# Interface edits in a nanobody designed against a DUF4242 domain-containing protein

Target, a DUF4242 domain-containing protein from Pseudomonadota: MAIYRITRFTSSDMDKAMAKAEEAREEVSAVGAELIDLAADADGNGVVVAKYPDAATMEAATATAQKVFGQLVAEGLMDGDSISIWTGEVGVSM

Starting nanobody (VHH): EVQLVESGGGLVQAGGSLGLSCSASGLTFGNYGFGWYRQAPGKQREFVARIPPFGITKYADTVKGRFTISRDNAKNTVYLQMNSLKPEDTAVYYCSSRDGNRVDYWGQGTLVTVSS

The site on the target comprised a strand running from Ser84 to Thr87, the preceding stretch from Asp79 to Ile83, a helix face extending from Thr62 to Val73, and the nearby strand residues Arg5, Thr7 and Thr10. The starting nanobody met this surface with all three CDRs. Residues are numbered sequentially along each chain, not by an antibody scheme. All structures and effects on binding described here were computed, not measured in a laboratory.

## 1. Arg50Ala

With Arg50Ala in CDR2, predicted affinity fell sharply relative to the starting design. Arg50 had packed against target Asp81 and formed a salt bridge with it, whereas the variant could not be placed on the target with confidence. Alanine has neither the charge nor the reach of arginine, so the loss of this ion pair was the likely cause.

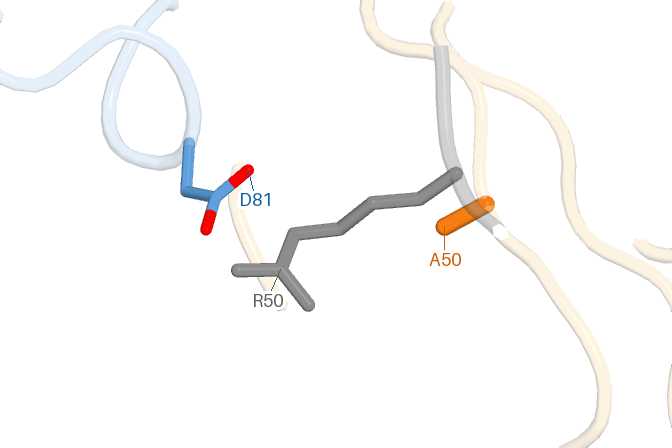
Arg50Ala beside target Asp81, with the old side chain in gray, the new one in orange and the target in blue. The close-ups each come from a single predicted structure, whose polar contacts are dashed; the discussion ignores those that don't recur across predictions.

## 2. Asp99Tyr and Asn101Tyr

The paired CDR3 edits Asp99Tyr and Asn101Tyr were predicted to be beneficial. Asp99 had hydrogen-bonded to target Ser84; Tyr99 instead lay against target Ser84 and Ile85 and bonded to the Ile85 backbone. Tyr101 preserved the packing and backbone hydrogen bond that Asn101 had made with target Asp81, while adding hydrogen bonds to target Thr10 and Asp79 and packing against Asp79 and Ser82. Elsewhere, binder Phe54 gained contact with target Thr7 and Ala65.

Tyrosine combines a broad ring with a polar tip, which plausibly suited this partly polar surface, although the gain could not be assigned to either edit alone. Both were carried forward.

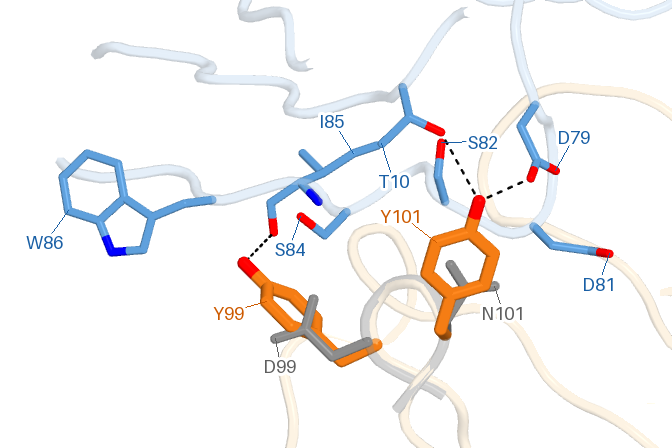
Asp99Tyr and Asn101Tyr with target Thr10, Asp79, Asp81, Ser82 and Ser84 to Trp86.

## 3. Tyr101Phe

Tyr101Phe, in CDR3, was predicted to be strongly deleterious compared with the best design so far. The ring still rested on target Asp81 and Ser82, but the hydrogen bonds to target Thr10 and Asp79 disappeared, along with the Asp79 packing and the backbone bond to Asp81. Because only a hydroxyl was removed, that group appeared both to supply polar contacts and to hold the loop in position.

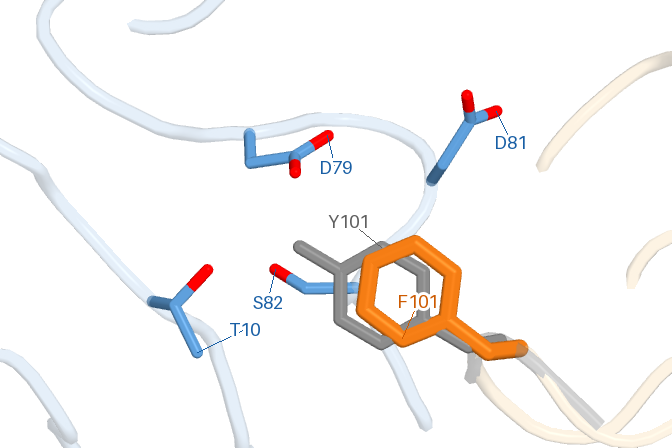
Tyr101Phe with target Thr10, Asp79, Asp81 and Ser82.

## 4. Asn31Lys and Arg98Tyr

Combining Asn31Lys in CDR1 with Arg98Tyr in CDR3 caused a large fall in predicted affinity. Asn31 had packed against target Ile85 and hydrogen-bonded to Thr87, while Arg98 had only grazed target Asp81. No reliable binding mode emerged for the variant. Losing a short polar partner for the strand, or a positive charge near the aspartate, could each have contributed.

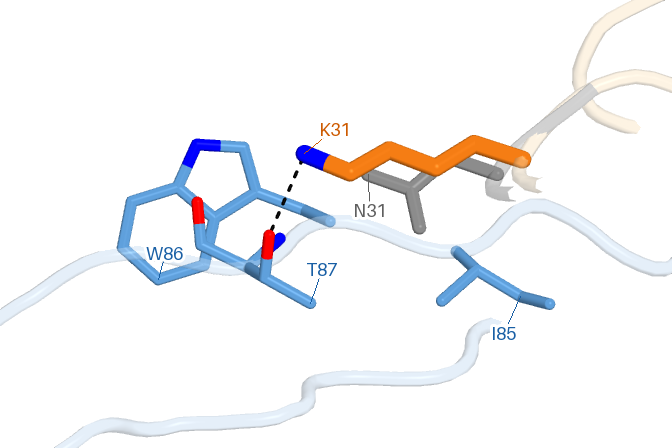
Asn31Lys with target Ile85, Trp86 and Thr87.

## 5. Arg50Tyr

The CDR2 edit Arg50Tyr was predicted to be very harmful. It removed the side chain that had formed a salt bridge with target Asp81, and the nanobody's placement became uncertain. Neither a small residue nor a large aromatic one had substituted for arginine, suggesting that this position needed positive charge more than bulk.

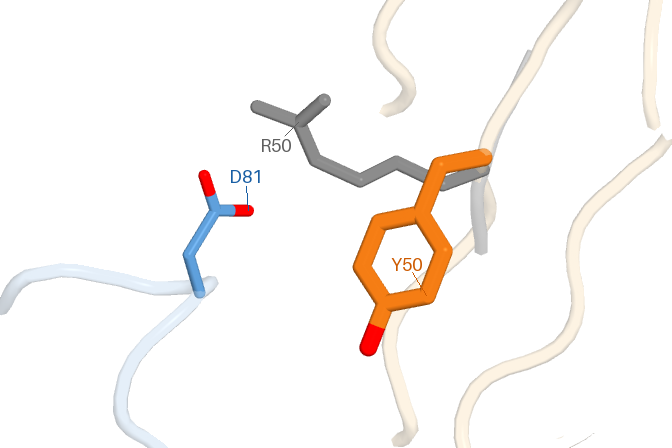
Arg50Tyr beside target Asp81.

## 6. Tyr99Leu

Predicted affinity fell with Tyr99Leu in CDR3. Tyrosine had covered target Ser84 and Ile85 and hydrogen-bonded to the Ile85 backbone, but leucine made only glancing contact with either residue. A shorter, purely hydrophobic side chain was apparently a poor match for this strand.

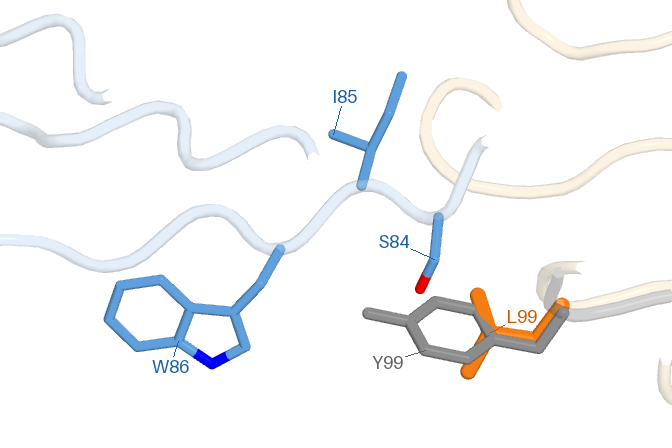
Tyr99Leu with target Ser84, Ile85 and Trp86.

## 7. Gly30Tyr

In CDR1, Gly30Tyr was predicted to be deleterious. Gly30 had sat at the margin of the interface, just brushing target Ile85, and tyrosine added only a faint contact with target Glu59. The contacts did not explain the decline, although reduced backbone freedom was one possibility.

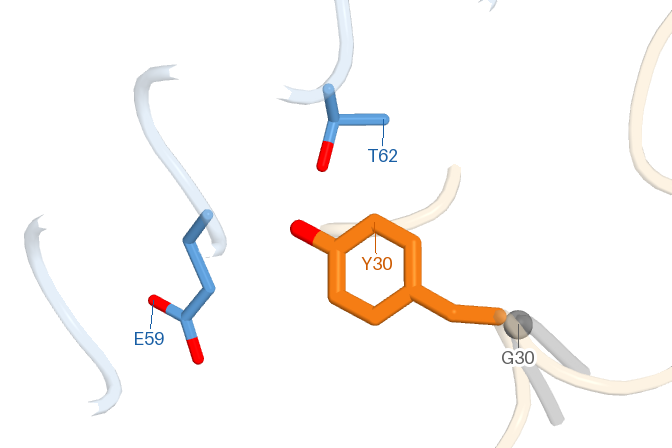
Gly30Tyr with target Glu59 and Thr62.

## 8. Tyr99Glu

The CDR3 variant Tyr99Glu showed a fall in predicted affinity. Glutamate scarcely touched target Ser84 and retained neither the packing nor the hydrogen bond at target Ile85. Together with the leucine result, this suggested that the position benefited from tyrosine's combination of a flat ring and a hydroxyl.

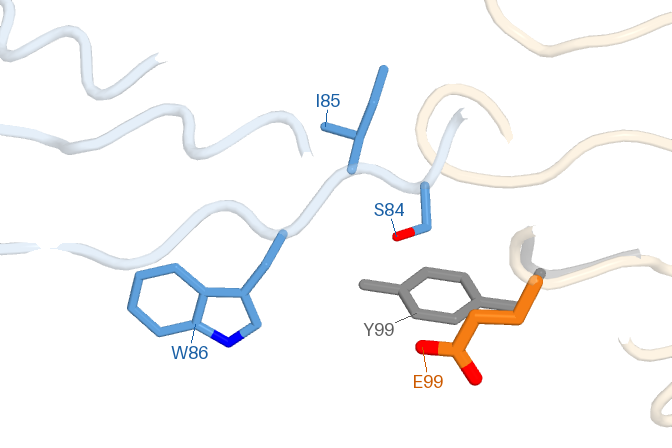
Tyr99Glu with target Ser84, Ile85 and Trp86.

## 9. Pro52Ala

With Pro52Ala in CDR2, predicted affinity rose. Proline and alanine both lay at the limit of contact with target Gly80, and the differences appeared among their neighbours. Binder Pro53 gained packing against target Ile83, binder Phe54 exchanged target Thr7 and Ile83 for Thr62, and binder Ile56 exchanged target Ala74 for Phe69. Removing one of two consecutive prolines may have let the loop settle more comfortably against the helix. The edit joined the two tyrosines in the best design so far.

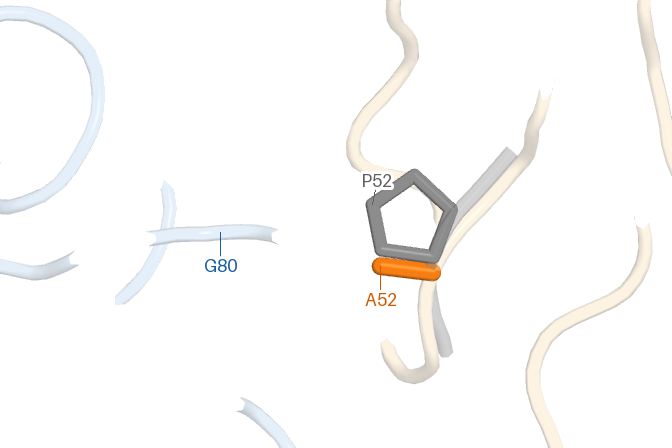
Pro52Ala beside target Gly80.

## 10. Phe54Thr and Tyr99Ser

Phe54Thr in CDR2 and Tyr99Ser in CDR3 were together predicted to be severely harmful. Phe54 had nestled among target Arg5, Thr62, Ala65, Gln66, Phe69 and Ile85, and Tyr99 had lain along target Ser84 and Ile85. With both rings replaced by small polar groups, no convincing complex was obtained. Lost packing was a reasonable explanation, but the share of each edit remained unknown.

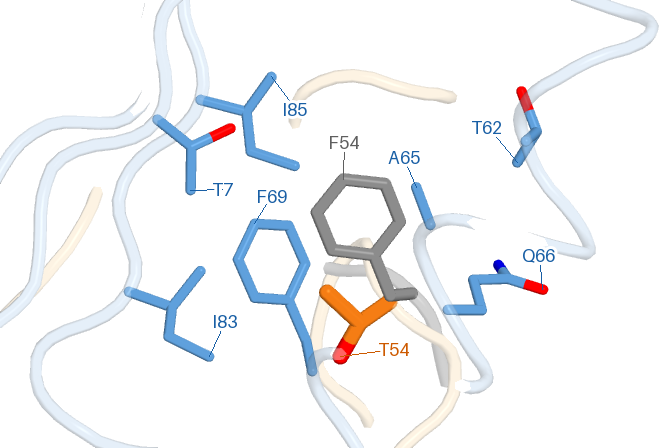
Phe54Thr with target Thr7, Thr62, Ala65, Gln66, Phe69, Ile83 and Ile85.

## 11. Phe54Gln and Gly100Asp

When Phe54Gln in CDR2 was paired with Gly100Asp in CDR3, predicted affinity fell steeply. Phe54 had occupied the space between the target's helix and strand, and Gly100 had formed a backbone hydrogen bond with target Ile83. The variant had no well-defined position on the target. Glutamine may have been too polar for that space, and aspartate may have crowded the backbone pairing or been repelled by target Asp81; these effects were not separated.

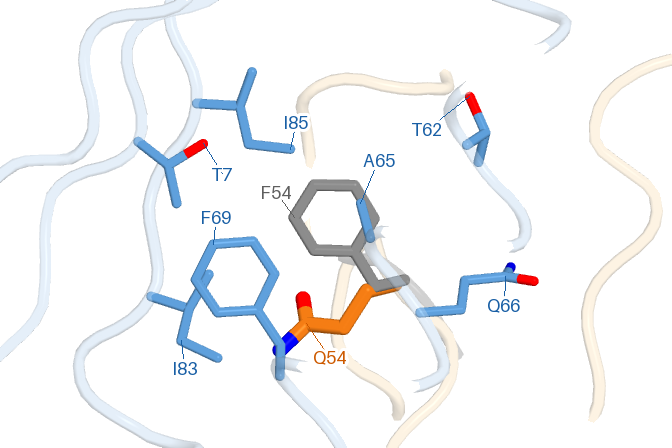
Phe54Gln, laid onto the earlier design's pose, with target Thr7, Thr62, Ala65, Gln66, Phe69, Ile83 and Ile85.

## 12. Lys58Arg

Lys58Arg, in CDR2, was predicted to be harmful. Arginine kept the salt bridge that lysine had made with target Asp81. However, binder Arg98 lost the salt bridge it had by then formed with the same aspartate, and binder Tyr101 lost its backbone bond to it. The larger guanidinium group may have disturbed a closely fitted cluster, so conserving charge was not sufficient.

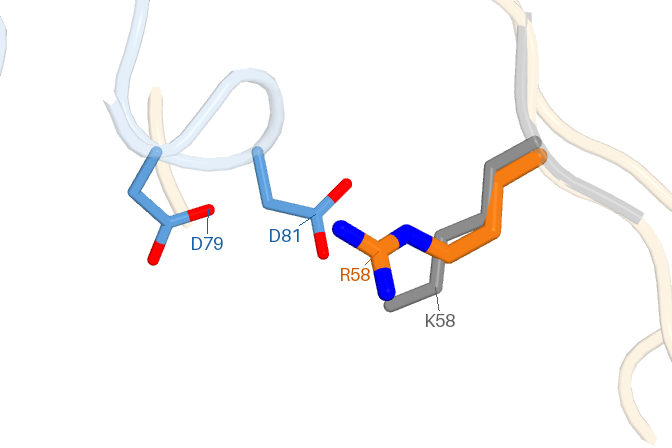
Lys58Arg with target Asp79 and Asp81.

## 13. Gly100Ala

The CDR3 edit Gly100Ala was predicted to be highly deleterious. The backbone hydrogen bond to target Ile83 was lost, and alanine only skimmed target Asp81 to Ser84. Binder Tyr101 also lost its bonds to target Thr10 and the Asp81 backbone. That a single methyl group had this effect suggested that the two main chains needed glycine's small size or conformational freedom to pair.

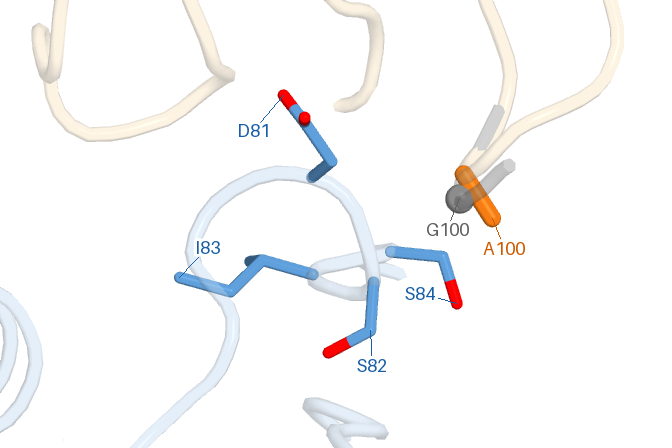
Gly100Ala with target Asp81, Ser82, Ile83 and Ser84.

## 14. Gly55Asp

In CDR2, Gly55Asp was predicted to be helpful. Glycine had made only marginal contact with target Gln66 on the helix, whereas aspartate formed a hydrogen bond to it. A carboxylate is a good acceptor for a glutamine amide, and this added bond probably accounted for the gain. The variant became the best design so far.

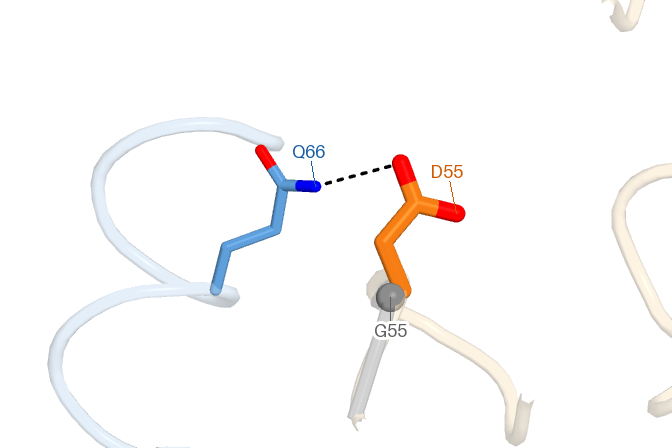
Gly55Asp beside target Gln66.

## 15. Pro53Lys

Predicted affinity fell greatly with Pro53Lys in CDR2. Proline had rested against target Ile83 and Ile85, and the lysine variant gave no dependable pose. A long, charged side chain was probably ill suited to this hydrophobic patch, and the loop may also have relied on proline's rigidity.

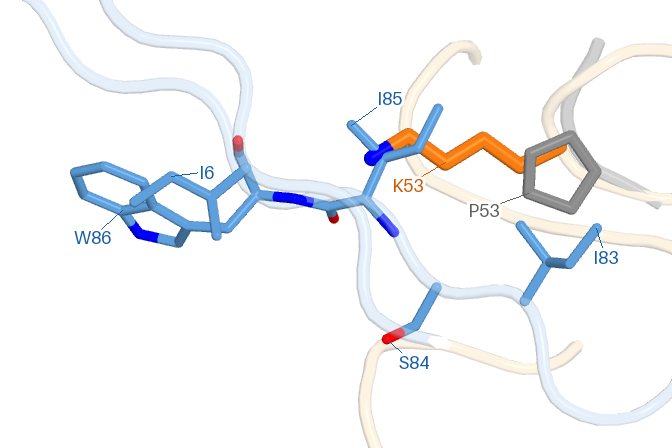
Pro53Lys, laid onto the earlier design's pose, with target Ile6 and Ile83 to Trp86.

## 16. Asn31Met and Pro53Val

The combination of Asn31Met in CDR1 and Pro53Val in CDR2 was predicted to be strongly deleterious. Met31 kept contact with target Ile85 and reached Trp86, but gave up the hydrogen bond to Thr87. Val53 packed against target Ile83 and Ile85 as proline had, while binder Gly100 lost its backbone bond to Ile83. Hydrophobic contact apparently did not compensate for the missing hydrogen bonds, although neither edit could be blamed individually.

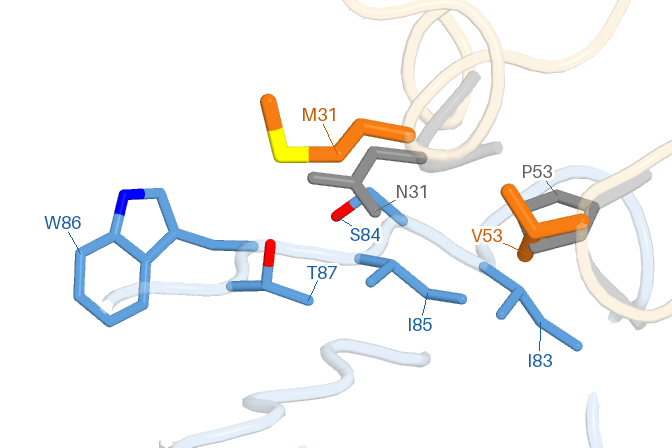
Asn31Met and Pro53Val with target Ile83 to Thr87.

## Final design and preferences of the target

The best design overall carried Pro52Ala, Gly55Asp, Asp99Tyr and Asn101Tyr. Its predicted affinity was far above that of the starting nanobody, and its interface was modelled with confidence.

Final sequence: EVQLVESGGGLVQAGGSLGLSCSASGLTFGNYGFGWYRQAPGKQREFVARIAPFDITKYADTVKGRFTISRDNAKNTVYLQMNSLKPEDTAVYYCSSRYGYRVDYWGQGTLVTVSS

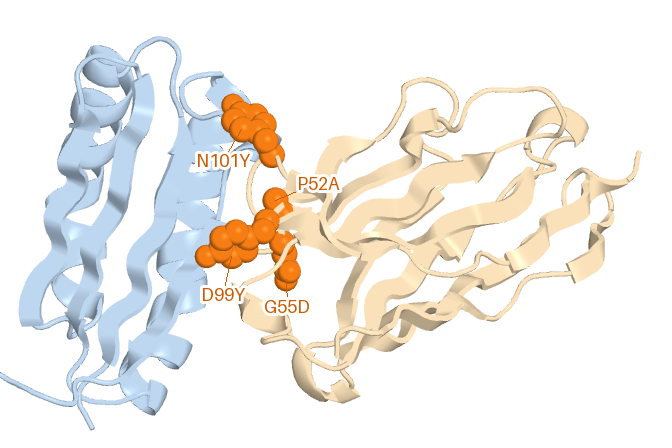
The final complex, with the target in pale blue, the binder in pale orange and the side chains that differ from the start as orange spheres.

The predictions favored a binder that surrounded target Asp81 with positive charge, supplied here by Arg50, Lys58 and Arg98. In CDR3, they favored glycine at position 100 for backbone pairing with target Ile83, flanked by tyrosines: Tyr99 along target Ser84 and Ile85, and Tyr101 with its hydroxyl reaching target Thr10 and Asp79.

In CDR2, the preferred arrangement was alanine at position 52, proline at 53 against the target's isoleucines, and aspartate at 55 facing target Gln66, with binder Ile56 lying on the helix. An aromatic ring at binder position 54 and a short hydrogen-bonding residue at 31 also appeared useful, although both were altered only alongside other edits.

The predictions disfavored removing the charge at binder position 50, enlarging Lys58 to arginine, placing lysine at 53, adding bulk at 30 or 100, and replacing either of the tyrosines at 99 and 101. Overall, they favored added contacts that left the Asp81 charge cluster and the backbone pairing intact.